Interviewer: The target is a DUF2384 domain-containing protein from an unclassified Rhodanobacter, possibly just one domain of it: MGSSIESRRDEAIPSLPADERQAVFRAALRIERDPREATGWYLHTRIAELDDLTAAQLVACGRAAEVMRFLEAVCSGARD

The starting design is an 81-residue minibinder: MSRERAAELEAALRRLLDRLYRLLRRARAGAYEHPDELARSIENTINELLEFMEEAEGNEEGMIDIIIFYEFEVDVLAAAA

A model of the two together, with the target as the first chain:
Amino acid sequence: MGSSIESRRDEAIPSLPADERQAVFRAALRIERDPREATGWYLHTRIAELDDLTAAQLVACGRAAEVMRFLEAVCSGARD
Amino acid sequence: MSRERAAELEAALRRLLDRLYRLLRRARAGAYEHPDELARSIENTINELLEFMEEAEGNEEGMIDIIIFYEFEVDVLAAAA
Repeated sequence: MGSSIESRRDEAIPSLPADERQAVFRAALRIERDPREATGWYLHTRIAELDDLTAAQLVACGRAAEVMRFLEAVCSGARD
Repeated sequence: MSRERAAELEAALRRLLDRLYRLLRRARAGAYEHPDELARSIENTINELLEFMEEAEGNEEGMIDIIIFYEFEVDVLAAAA
């Protein structure tokens, strides 16, 4: 039965939050493709280069930009 | 998106909301060191999730993205609790 109503939406994907926490998580997902592993890294892996603090601790202290730069460096260094 | 797939994604989103409401109840009961800030963060996350769920209705990829990114957000809130 045809109708004037579309069976699926053509709208763009809704805007997701773009806060610093999400930016770090998205950057980590580029390196660790499994969201569960990326979350574990964010919460539990201490970053030696950044005072042995986790990404979560750094973001909570207002140092998300340092985490972003670290992740960008990891991506560049992994280029082979 | 099939009705069955939509129901699966909606159930996953409802489970995220249920986790958030449980966390909020605990935060309001004073179970954590910084209950007011945590409760406010949880409330904001609930409101954002509800808004995105409404915007993404019928959009399979949008719903999957919300689930991935809000599962992360809920895990962060739970760890802070």

Where do they meet?

Designer: Binder helix 3 lies against a mostly helical site that includes target R21, Q22, F25, R26, P35, T39, Y42 and L43. All structures and binding outcomes here are computed, not measured. Each design makes substitutions in the incumbent, the best binder so far.

Interviewer: E48L/G62H changes positions in helices 2 and 3 that have no steady target contact. Is it predicted to bind more strongly?

Designer: No, much more weakly. No reliable pose emerges, and the contacts don't explain why.

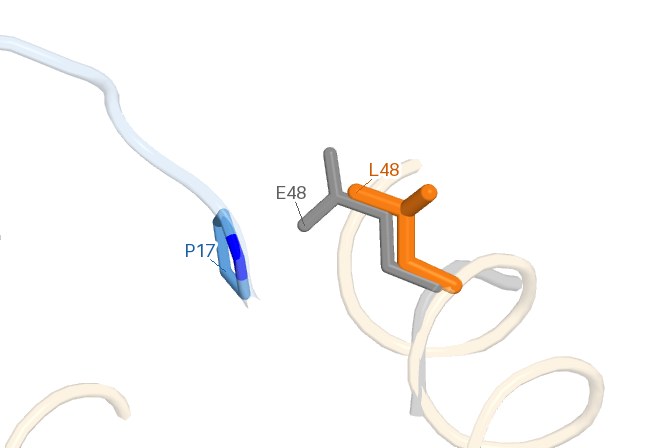
E48L is overlaid on the incumbent's pose near target P17, with the old side chain gray, the new one orange and target residues blue. Each close-up shows one of several predicted models, with close polar atoms joined by dashes; the text goes by what most predictions agree on, which may be fewer bonds.

Interviewer: In helix 3, E73 forms a salt bridge with target R21 and a hydrogen bond with Q22, while D75 rests on target T39. How does E73N/D75L stack up against the incumbent?

Designer: Far behind in predicted binding, with no dependable pose. Asparagine is shorter and uncharged, so losing the salt bridge may contribute, though D75L could too.

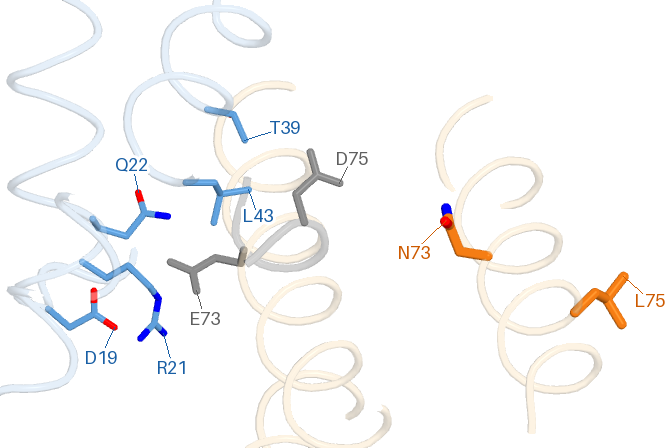
E73N/D75L is overlaid on the incumbent's pose beside target D19, R21, Q22, T39 and L43.

Interviewer: Loop residue E57 and helix 3 residue E61 make no lasting target contact. How does E57L/E61K alter the interaction?

Designer: The modelled interaction is greatly diminished, and the binder's placement becomes uncertain. The pair makes the binder less negative, but no lost contact accounts for the result.

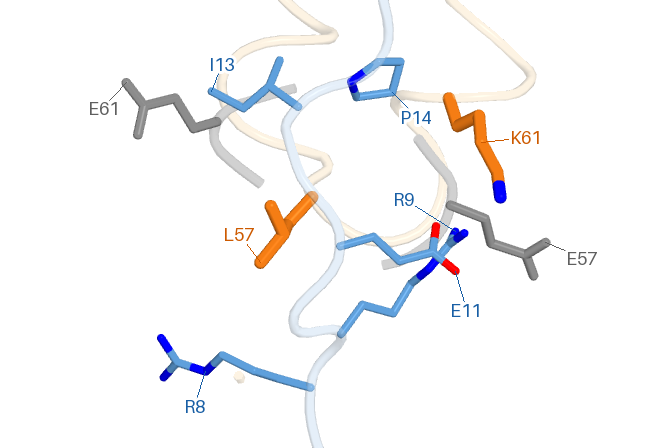
E57L/E61K is overlaid on the incumbent's pose near target R8, R9, E11, I13 and P14.

Interviewer: G62 has no steady partner, while F69 in helix 3 packs against target Q22, F25 and R26, its backbone hydrogen-bonding to Q22. How would you categorise G62D/F69N?

Designer: Strongly affinity-reducing, by prediction, with no convincing pose. A small polar amide probably cannot replace the ring's broad packing surface. However, both designs that replace G62 fare badly, so F69N may not be solely responsible.

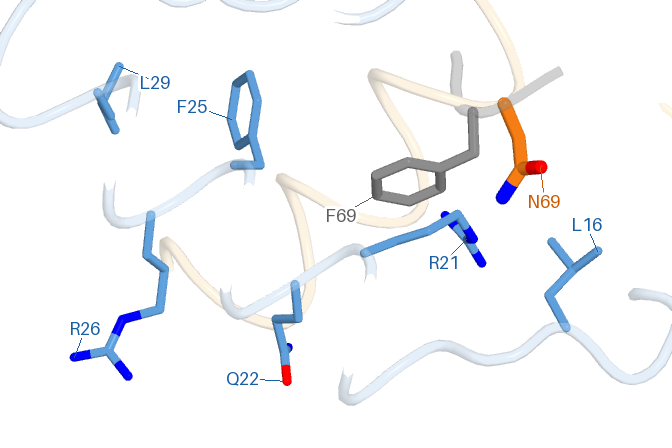
F69N is shown with target L16, R21, Q22, F25, R26 and L29.

Interviewer: D18 in helix 1 and I64 in helix 3 have no regular contact with the target. Does D18P/I64T weaken or strengthen binding?

Designer: It is expected to weaken it greatly. The pose shifts, though neither new residue engages the target. Proline disrupts helices and threonine offers less hydrophobic bulk than isoleucine, so the binder's own fold may suffer.

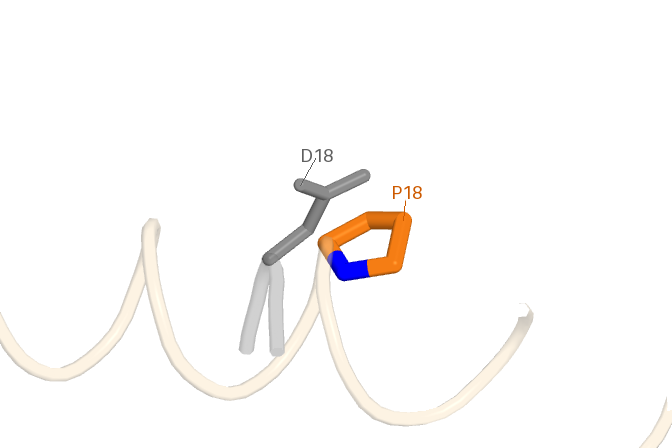
D18P is shown with no target residue close enough to draw.

Interviewer: A56 in helix 2 and D65 in helix 3 also lack steady partners on the target. Is A56V/D65L predicted to bind more strongly?

Designer: No, far more weakly, without a settled pose. The contacts offer no explanation.

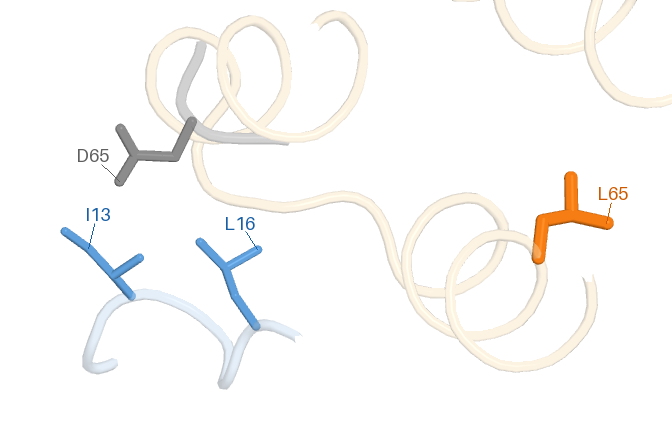
D65L is overlaid on the incumbent's pose near target I13 and L16.

Interviewer: F72 in helix 3 nestles among target R21, F25, T39 and Y42, while E57 has no steady contact. How does E57Q/F72W compare?

Designer: Its predicted binding falls far behind, and no trustworthy pose remains. Tryptophan's larger ring may not fit the space phenylalanine fills, although E57Q is not tested separately.

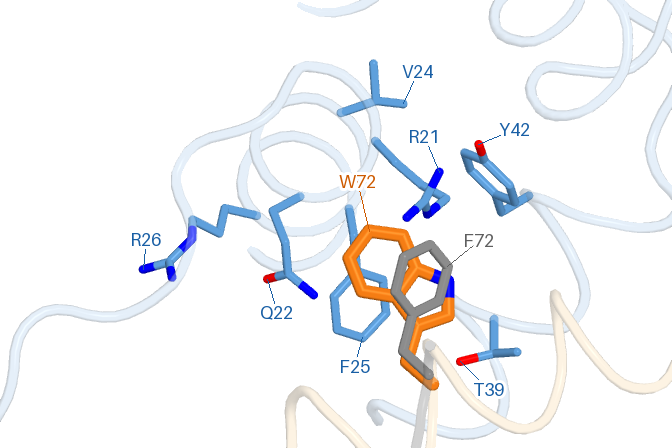
F72W is overlaid on the incumbent's pose among target R21, Q22, V24, F25, R26, T39 and Y42.

Interviewer: S41 and E48, both in helix 2, make no persistent target contact. What does S41D/E48Q do to the interaction?

Designer: The computed interaction is enhanced, and this becomes the incumbent. The pose shifts: D41 forms a salt bridge with target R21, Q48 grazes target P17, and binder E73 gains packing against R21. Offering that arginine another carboxylate plausibly helps, but the credit belongs to the pair.

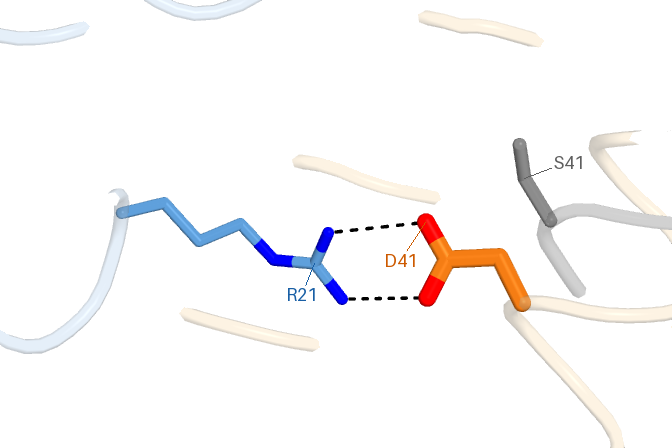
S41D is shown with target R21.

Interviewer: F72 keeps its packing. E73 bonds with and packs against target R21 and Q22, but also lies near the like charge of target D19. Which category fits F72Y/E73Q?

Designer: Sharply affinity-reducing in the prediction, with no clear pose. Glutamine would remove any repulsion from D19 but also the salt bridge, and tyrosine's hydroxyl may be hard to accommodate.

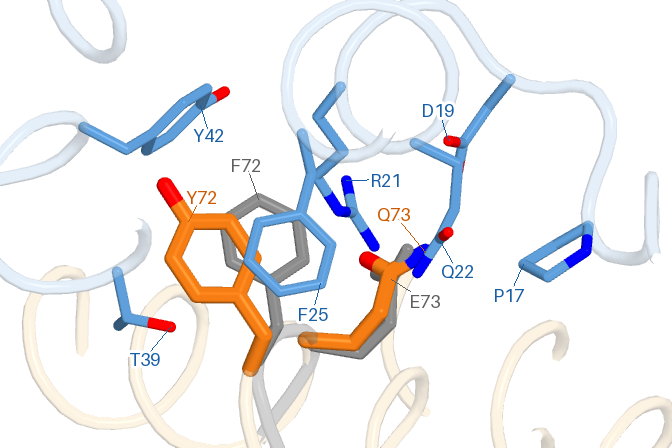
F72Y/E73Q is overlaid on the incumbent's pose with target P17, D19, R21, Q22, F25, T39 and Y42.

Interviewer: F52 in helix 2 now leans on target L16 and P17, and F72 still sits among target R21, F25, T39 and Y42. Does F52I/F72E weaken or strengthen binding?

Designer: It weakens predicted binding severely, leaving the pose unresolved. Glutamate puts a charge where a ring packed. Along with the tryptophan and tyrosine designs, this suggests a preference for phenylalanine's size and nonpolar surface, though each carries another substitution.

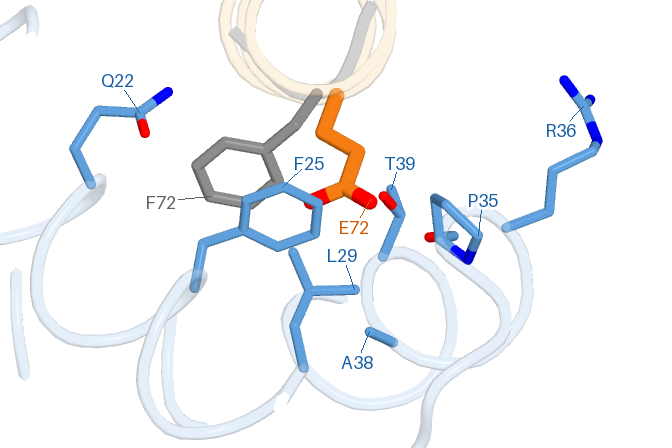
F72E is overlaid on the incumbent's pose with target Q22, F25, L29, P35, R36, A38 and T39.

Interviewer: In helix 3, I68 packs against target P35 and L77 only brushes target R21. Is I68M/L77F predicted to bind more strongly?

Designer: Yes, and it becomes the incumbent. M68 reaches target F25 and L29 as well as P35, and F77 packs against R21. Flexible methionine seems to suit that hydrophobic patch, while a ring can lie along arginine's side chain. As the pose shifts, binder F69 loses its backbone hydrogen bond and E73 its packing, but the joint gains apparently outweigh this.

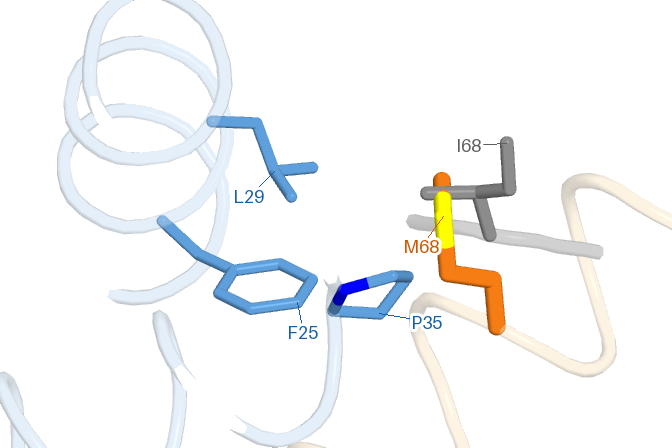
I68M is shown with target F25, L29 and P35.

Interviewer: Q48 now lightly touches target L16, A18 and D19, and E73 retains its bonds to target R21 and Q22. Where does Q48S/E73V stand?

Designer: Far behind the incumbent in modelled binding, with no reliable placement. Valine's side chain can make neither of those bonds, and serine shortens the reach from helix 2.

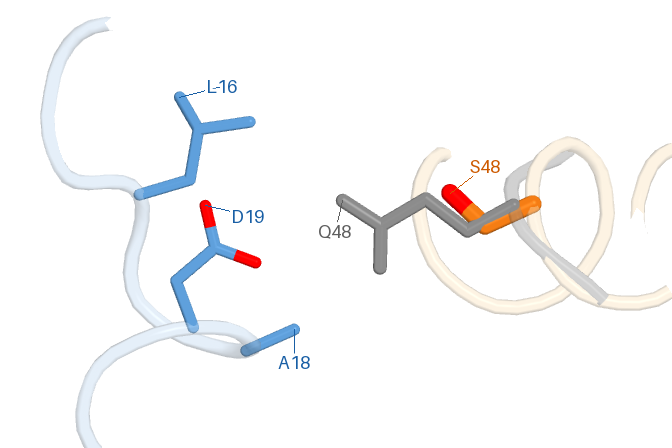
Q48S is overlaid on the incumbent's pose near target L16, A18 and D19.

Interviewer: Y70 in helix 3 hydrogen-bonds to target Q22, as does E73 alongside its salt bridge. How does Y70M/E73I change the interaction?

Designer: The predicted interaction is much diminished, and the pose is indeterminate. Both replacements are nonpolar, which probably deprives Q22 of its hydrogen-bond partners and R21 of a countercharge.

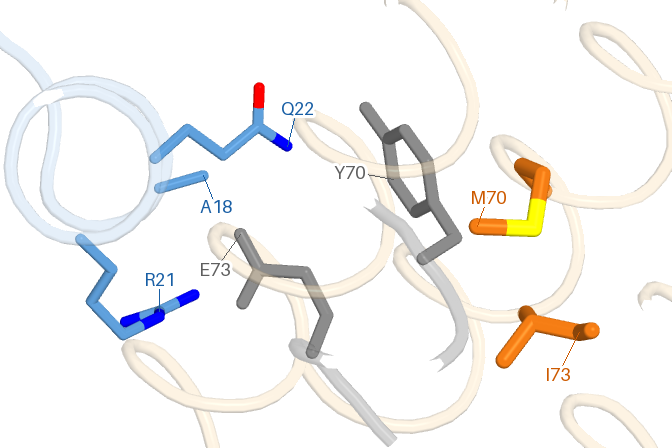
Y70M/E73I is overlaid on the incumbent's pose beside target A18, R21 and Q22.

Interviewer: E73M/A79K replaces that same glutamate, plus the helix 3 alanine that rests on target L43. How do you classify it?

Designer: As heavily affinity-reducing, according to the prediction, with no credible pose. Methionine offers length without charge, and a long, charged lysine may suit L43 poorly.

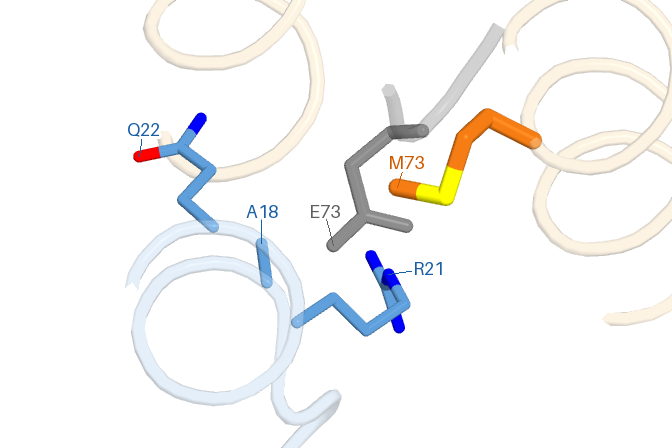
E73M is shown with target A18, R21 and Q22.

Interviewer: E51 in helix 2 has no steady target contact, and E73 still holds target R21 and Q22. Does E51D/E73Q weaken or strengthen binding?

Designer: Computed binding weakens greatly, and no firm pose is found. Glutamine keeps glutamate's shape and can still hydrogen-bond, and the accompanying substitution is conservative. That points toward the charge at 73, consistent with every replacement there, though none isolates it.

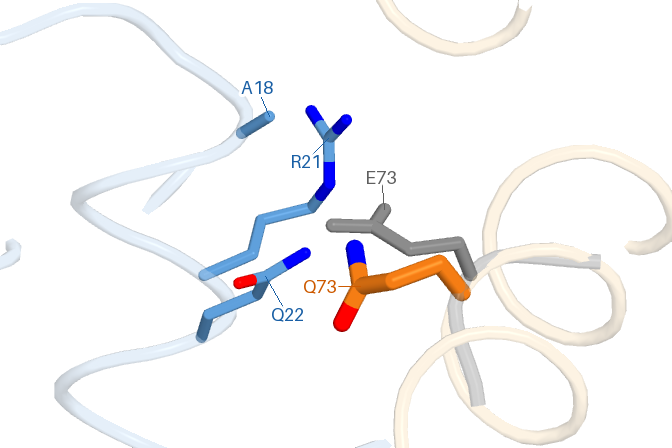
E73Q is overlaid on the incumbent's pose with target A18, R21 and Q22.

Interviewer: Loop residue Y32 makes no steady target contact, while F52 now packs against target I5. Is Y32D/F52K predicted to bind more strongly?

Designer: Yes, and it takes over as the incumbent. D32 has no steady partner, and K52 just skims target Q22. Charged residues may suit these positions better than aromatic ones, but the contacts don't explain the gain.

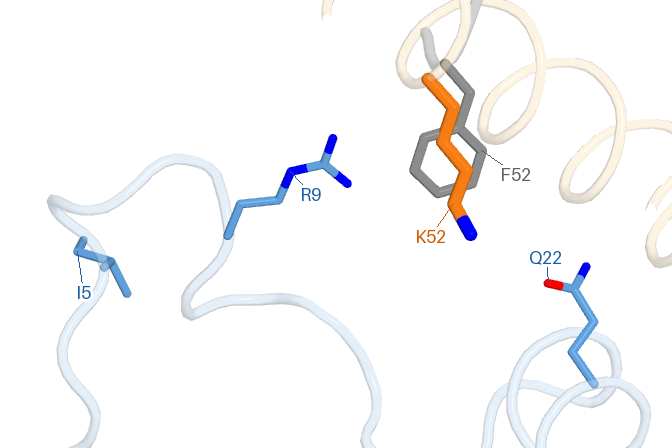
F52K is shown with target I5, R9 and Q22.

Interviewer: Which design is best overall?

Designer: The one carrying S41D/E48Q, I68M/L77F and Y32D/F52K, which has a confidently modelled interface and is predicted to bind far better than the start: MSRERAAELEAALRRLLDRLYRLLRRARAGADEHPDELARDIENTINQLLEKMEEAEGNEEGMIDIIMFYEFEVDVFAAAA

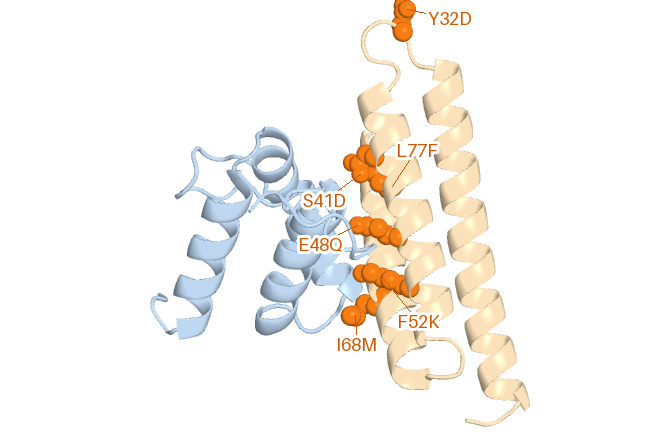
The final complex shows the target in pale blue and the binder in pale orange, with side chains that differ from the start as orange spheres.

Interviewer: So what does this target want from a binder?

Designer: The predictions favor hydrophobic packing along helix 3: flexible M68 against target L29 and P35, aromatic F69 against Q22, F25 and R26, and F72 among R21, F25, T39 and Y42. Further along, V76 meets target Y42 and small A79 meets L43.

They also favor surrounding target R21, with salt bridges from binder D41 and E73, a hydrogen bond from T45 and packing from F77. Binder Y70 and E73 hydrogen-bond to target Q22, binder Q48 does so to target D19, and binder D75 pairs with target R36.

They disfavor designs that neutralise E73, replace F69 with a small polar residue, make F72 larger or more polar, or put proline in helix 1. Positions without target contacts are not automatically safe to change either. Because every substitution comes paired with another, these preferences remain inferences about individual residues.